The target is a DUF4258 domain-containing protein from Methanothrix.

Target sequence: MSESPCPFSLQESLFGFKRSPFMPEELIRAMRSLILQGRIAFTDHARIRMFERCIESNAVIDLILKGEIIERYTESTPCPSALILGPIENHACHVVAALCRDRVKIITVYWPDEEEWLDSRKRRCK

Starting minibinder sequence: RYTYEELARMLEQLEQMSFSGGDSDTDRALRRFIDMLDEFLASGRGTPEERRVAVELFNRAQDYLDRR

A model of the two together, with the target as the first chain:
Amino acid sequence: MSESPCPFSLQESLFGFKRSPFMPEELIRAMRSLILQGRIAFTDHARIRMFERCIESNAVIDLILKGEIIERYTESTPCPSALILGPIENHACHVVAALCRDRVKIITVYWPDEEEWLDSRKRRCK
Amino acid sequence: RYTYEELARMLEQLEQMSFSGGDSDTDRALRRFIDMLDEFLASGRGTPEERRVAVELFNRAQDYLDRR
Repeated sequence: MSESPCPFSLQESLFGFKRSPFMPEELIRAMRSLILQGRIAFTDHARIRMFERCIESNAVIDLILKGEIIERYTESTPCPSALILGPIENHACHVVAALCRDRVKIITVYWPDEEEWLDSRKRRCK
Repeated sequence: RYTYEELARMLEQLEQMSFSGGDSDTDRALRRFIDMLDEFLASGRGTPEERRVAVELFNRAQDYLDRR
């Protein structure tokens, strides 16, 4: 009878009680939940950059479903945002996404510059 | 590439645009501003604080465009 993976039997309804920044796991889980419901939007800028960088919408969706948050901007207004690292076509890619009310908004998508990032995760010291 | 001083100038431009209100010249200026922020973010340069400010300005500029 292991139907619920959570001992608290909660589905994840944390949207109403934001007294501190989202924890990374809470933020990515909320984003994934909305994406699975089809609640994702690409800004005009993001669509242009994706076209220029040959990145398709489905690849961004897969990246968020499989990736991990490596920087959080949870105090950003109007929406908490994050930098998410994940693979696209077997290459590391960065997605900046915001959790806005009832949808995930894709702000931009880019290939990290290897001279500026170590393993696409940590900034190199200069 | 973009430095902290460039971010400060971007903020000033955004504040000036909010005085103008909604027209096609303002839209073009906001889109150019967003392009500058994207190039900054994509370059991987900047401290975590500078990136945080850039994302906030990006969201603010995009929010203005969405309300038009």

Every structure here is computed, and every statement about binding is inferred from those models, not measured.

The first mutant combines A42->I, G44->I and R51->N in the binder, and in silico it looks like a downgrade from the starting design, which is the initial reference. In the reference, binder A42 rests against target Y110, and the backbone of binder G44 hydrogen-bonds to target R123. Binder R51 forms a salt bridge with target E71 and a hydrogen bond with Y110. The mutant cannot be placed reliably. Losing the charge pair or crowding the loop could be responsible, but the comparison cannot separate them.

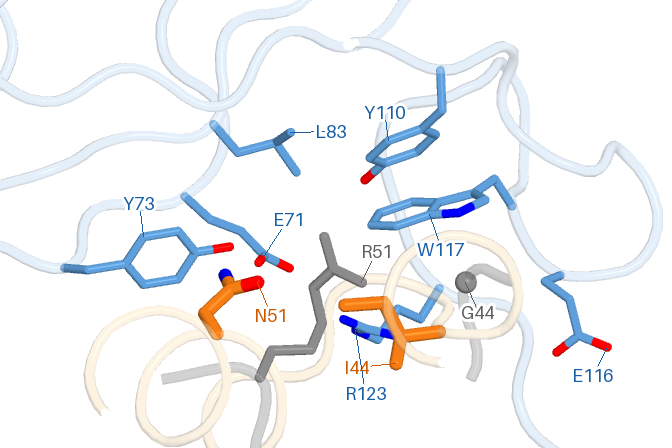
R51->N and G44->I laid onto the reference pose, with old side chains gray, new ones orange, and target residues, including E71, Y110 and R123, blue. Throughout, dashed lines are the polar contacts of just the one model drawn; only those that persist from model to model count as bonds in the text.

The predicted affinity of the D63->E mutant comes out about even with the reference. On the binder's third helix, D63 has no steady partner, and the longer glutamate only grazes target P78, apparently too little to matter. The mutation is not kept.

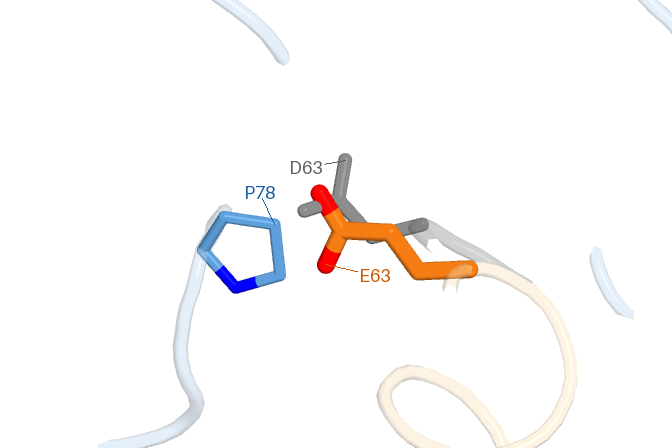
D63->E beside target P78.

Modelled binding after R51->I is worse than that of the reference. Isoleucine can supply neither arginine's salt bridge to target E71 nor its hydrogen bond to target Y110, and no dependable pose emerges. This suggests that a long, positive side chain is valuable here, despite the like charge of target R123 nearby.

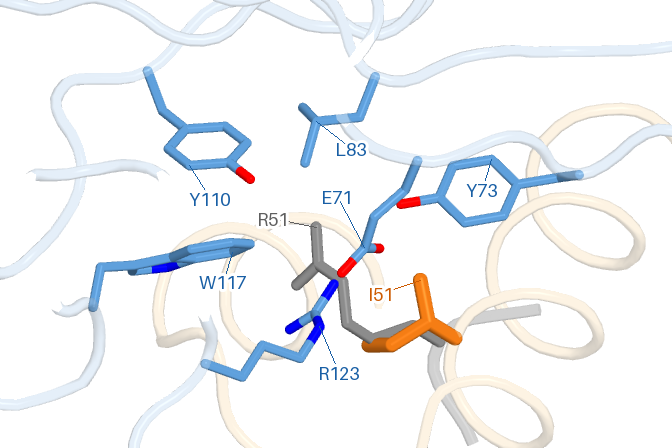
R51->I with target E71, Y73, Y110 and R123.

The D38->K mutant is predicted to be a far worse binder than the reference. From the binder's second helix, D38 makes salt bridges with target R49 and R53 and hydrogen bonds with target H45 and T108. Lysine brings a positive charge to this already positive patch. Repulsion is the likely explanation, although the mutant's pose is too uncertain to show it.

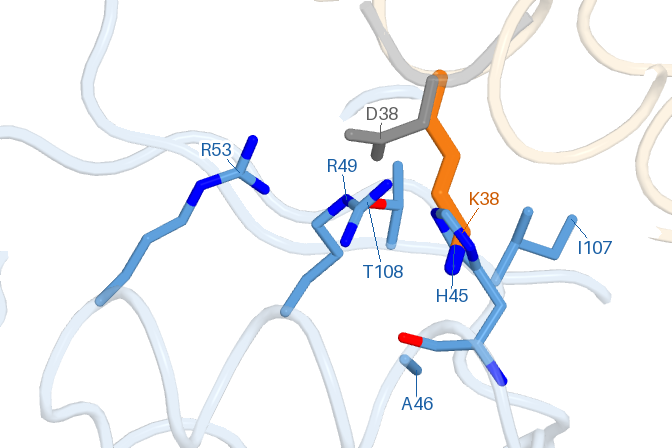
D38->K laid onto the reference pose, among target H45, R49, R53 and T108.

With E56->N, the resulting design is computed to bind about as tightly as the reference. Binder E56, on the third helix, hydrogen-bonds to target T77. Asparagine bonds to the backbone of that residue and leans against target S76. One polar contact seems to substitute for another, so this target loop may not require a charge. The reference is unchanged.

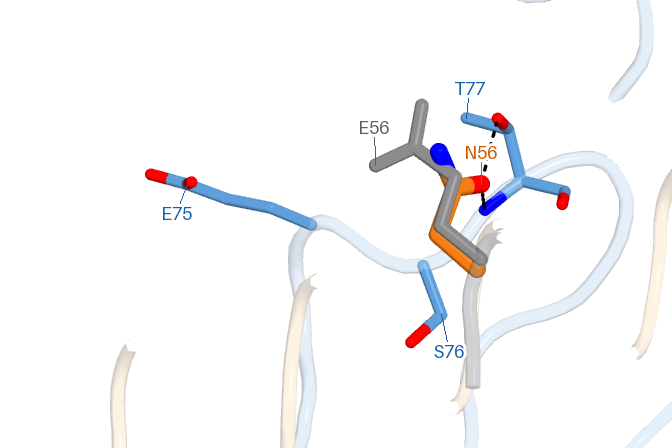
E56->N near target S76 and T77, with the old binder laid onto the new pose.

Checked in silico, R45->G looks like a wash and is not retained. The binder's loop loses its salt bridge to target E116, while binder P48 comes to rest against target R123. The new contact may compensate, or the bridge may have contributed little, as is common for charge pairs exposed to water.

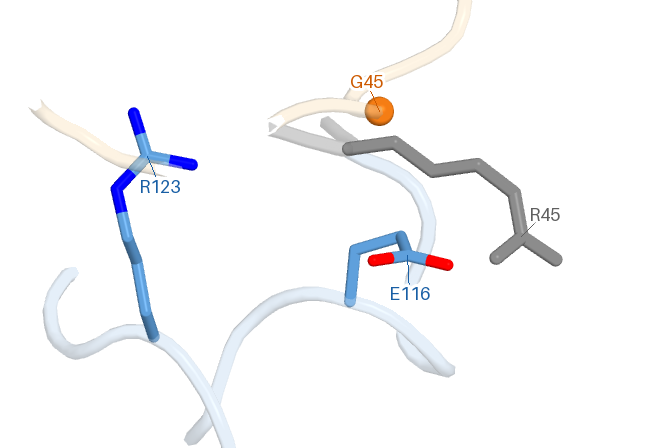
R45->G with target E116 and R123.

For the mutant carrying G44->F, R52->K and N59->G, predicted affinity falls behind the reference. Beforehand, the binder's G44 backbone bonds to target R123, its R52 lies against target Y73, and its N59 hydrogen-bonds to target S81. No trustworthy pose shows what replaces these contacts. Removing glycine from a loop can strain it, and putting glycine into a helix can loosen it, so no single mutation can be blamed.

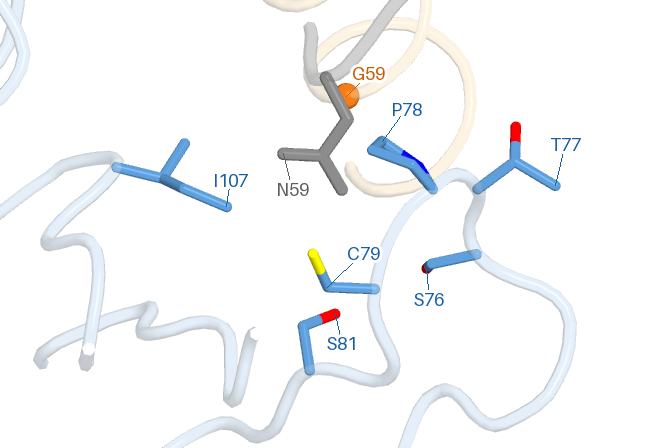
N59->G with target P78, S81 and I107.

After L41->V, R45->H and E56->K together, binding is expected to be worse than that of the reference. Binder L41 only brushes target Y110, whereas binder R45 pairs with target E116 and binder E56 bonds to target T77. The mutant's placement is unresolved. Positions 45 and 56 have each tolerated another substitution, but that does not clear histidine or a reversed charge, and valine is less suited to a helix than leucine.

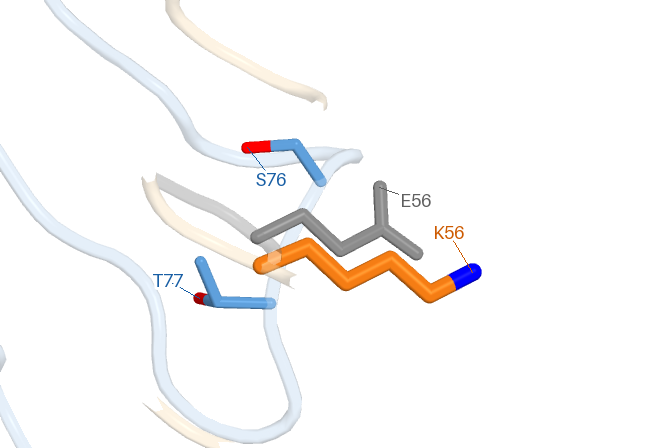
E56->K beside target S76 and T77.

The Q62->E mutant is predicted to be a better binder than the reference. On the binder's third helix, glutamate preserves glutamine's contact with target T43 and adds a salt bridge to target K105. The pose shifts, and binder P48 meets target R123. Since the two side chains are nearly identical in shape, the added charge is the probable source of the gain. This mutant becomes the reference.

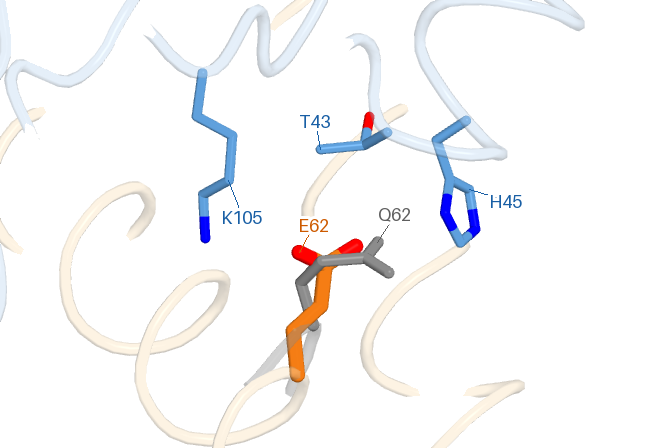
Q62->E with target T43, H45 and K105.

When G44->I is evaluated alone, the result is a looser predicted binder than the new reference. Glycine sits in the loop between the binder's second and third helices, offering its backbone to target R123. With isoleucine, the model finds no convincing arrangement. A branched side chain may prevent the backbone geometry that glycine allows, or may simply lack room.

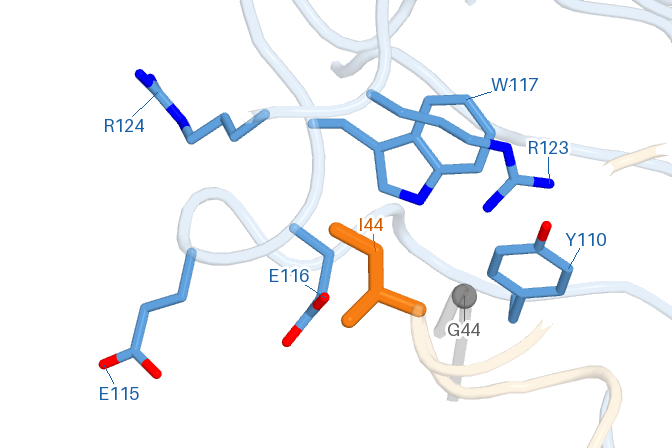
G44->I laid onto the reference pose, near target E116, W117 and R123.

In silico, V55->W looks like a severe downgrade. Binder V55, on the third helix, sits against Y73 in a strand of the target. Tryptophan is also hydrophobic but much larger, and the mutant has no reliable pose. The likeliest reading is that the space fits a small side chain and an indole ring holds the surfaces apart.

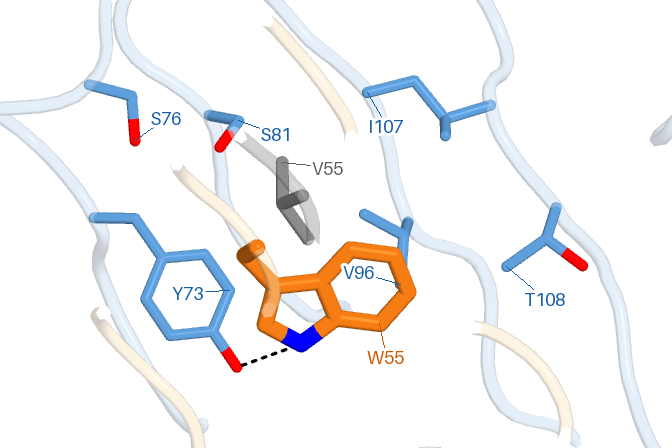
V55->W among target Y73, S81, V96 and I107.

The computed affinity of the mutant with E39->Q, R45->K and R60->Q comes out roughly level with the reference. Binder position 39 still only skims target R49, and K45 preserves the bridge to target E116. Binder Q60, whose predecessor merely grazed target T77, now hydrogen-bonds to it and to the backbone of target S9, and touches target F8. Other contacts form too, but the hydrogen bonds from binder D35 to target H45 and from binder R51 to target Y73 disappear. Gains and losses may cancel, and the mutations are not kept.

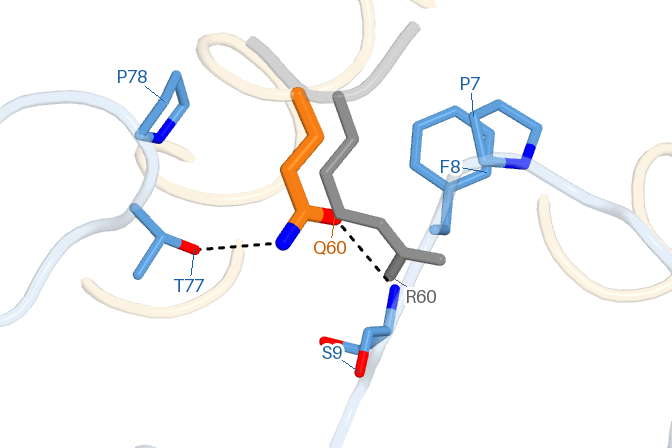
R60->Q with target F8, S9 and T77.

Predicted binding after D38->M, R51->E and F58->A is far worse than that of the reference. In the binder, these mutations remove the acid facing target R49, reverse the charge facing target E71, and delete the ring lying against target H45 and I107. Each is a plausible liability, but their shares are unknown, and the complex cannot be modelled with confidence.

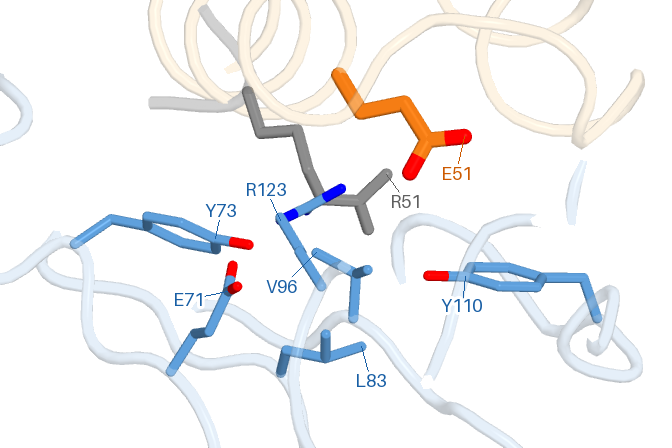
R51->E in the triple mutant, with target E71, Y73 and Y110.

The mutant with R51->E alone is also expected to be a far worse binder than the reference. There, binder R51 pairs with target E71 and hydrogen-bonds to target Y73 and Y110. Glutamate would set one acid against another, and no credible pose results. Together with the isoleucine mutant, this suggests that removing the positive charge is costly and reversing it more so.

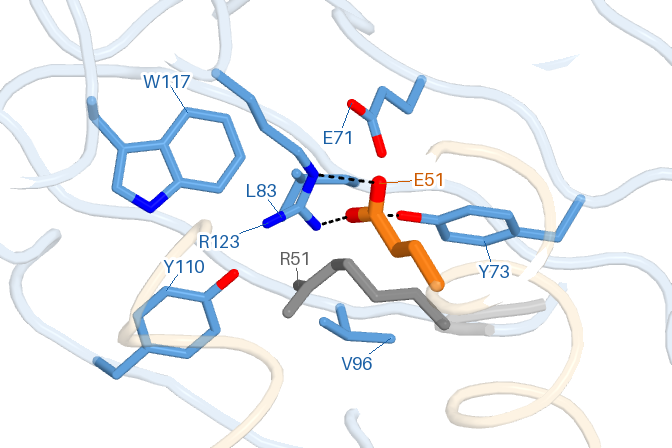
R51->E alone, with target E71, Y73, Y110 and R123.

With S43->K, the resulting design is predicted to bind more loosely than the reference. Serine, at the end of the binder's second helix, makes only glancing contact with target E116, and lysine does little more with target D113 and E116. These acidic neighbours might seem to invite a lysine, and the contacts do not explain the loss.

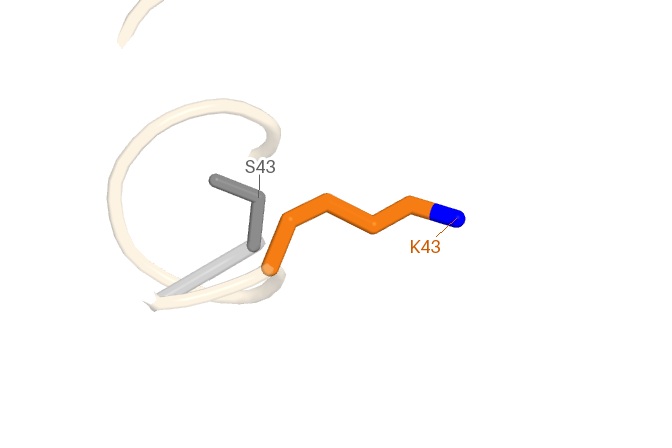
S43->K, with no target residue close enough to be drawn.

Checked in silico, D38->E looks like an upgrade. Binder E38 retains the salt bridge to target R49, the hydrogen bond to target T108 and the contact with target H45, and now also nestles against T108. Binder F58 loses touch with H45. Unlike lysine or methionine, glutamate preserves the negative charge, and its extra methylene may let it fit the site more comfortably. The mutation joins Q62->E in the reference.

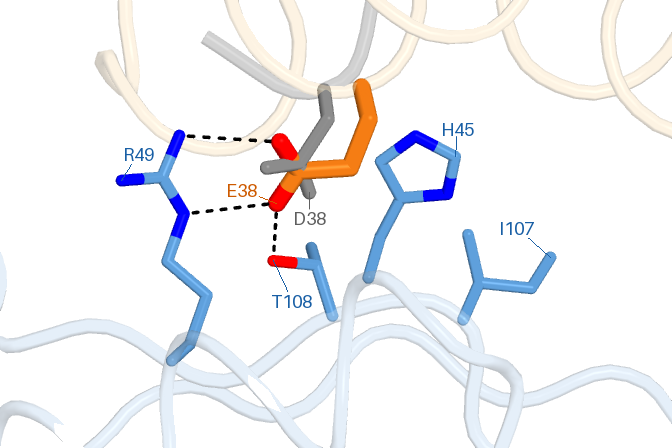
D38->E with target H45, R49, I107 and T108.

Set against that reference, the predicted affinity of the mutant with E49->P, F58->M and Y64->V comes out ahead, and all three mutations are kept. All lie in the binder's third helix, where positions 49 and 64 have no steady target contact before or after. Binder F58 lies against target T43 and I107, whereas the more flexible methionine meets I107 and T108.

The pose also shifts. Binder E38 trades its packing against target H45 and T108 for a hydrogen bond to H45 and a salt bridge to target R53. Binder D35 exchanges its bond to H45 for a bridge to target R49. Methionine may permit this adjustment, or proline may steady the start of the helix, but none of the mutations is tested alone.

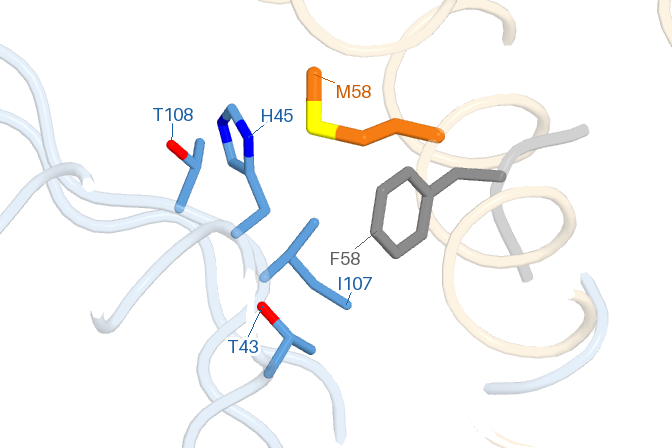
F58->M with target T43, H45, I107 and T108.

This mutant is the best design overall. It carries D38->E, E49->P, F58->M, Q62->E and Y64->V, has a confidently modelled interface, and is predicted to bind far better than the starting design.

Final sequence: RYTYEELARMLEQLEQMSFSGGDSDTDRALRRFIDMLEEFLASGRGTPPERRVAVELMNRAEDVLDRR

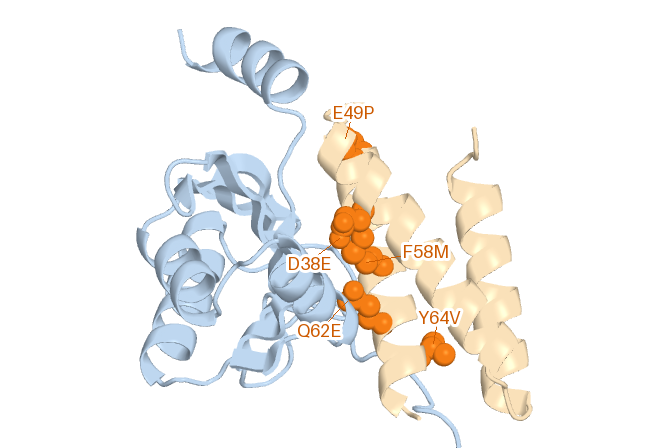
The whole final complex, with the target pale blue, the binder pale orange, and side chains that differ from the start as orange spheres.

For this target, the predictions favor a pair of helices that match charged patches of opposite sign. Binder position 38 calls for an acid, preferably glutamate, facing target H45, R49, R53 and T108. Binder position 51 calls for arginine opposite target E71. Glutamate is also favored over glutamine at binder position 62, although its partners depend on the pose: in the final model it lies against target T43 and I107, while binder D63 pairs with target K105.

Around these charges, the favored design uses nonpolar side chains of modest size, with binder I34 on target H45, L41 and A42 on target Y110, V55 on target Y73 and V96, and M58 on target I107 and T108. Of these positions, only 55 is probed in isolation. Binder positions 45, 56 and 63 accept the single substitutions tried without a clear gain. The predictions argue against reversing the charge at binder position 38 or 51, replacing R51 with an uncharged residue, putting a bulky side chain in place of G44 or V55, and introducing lysine at position 43.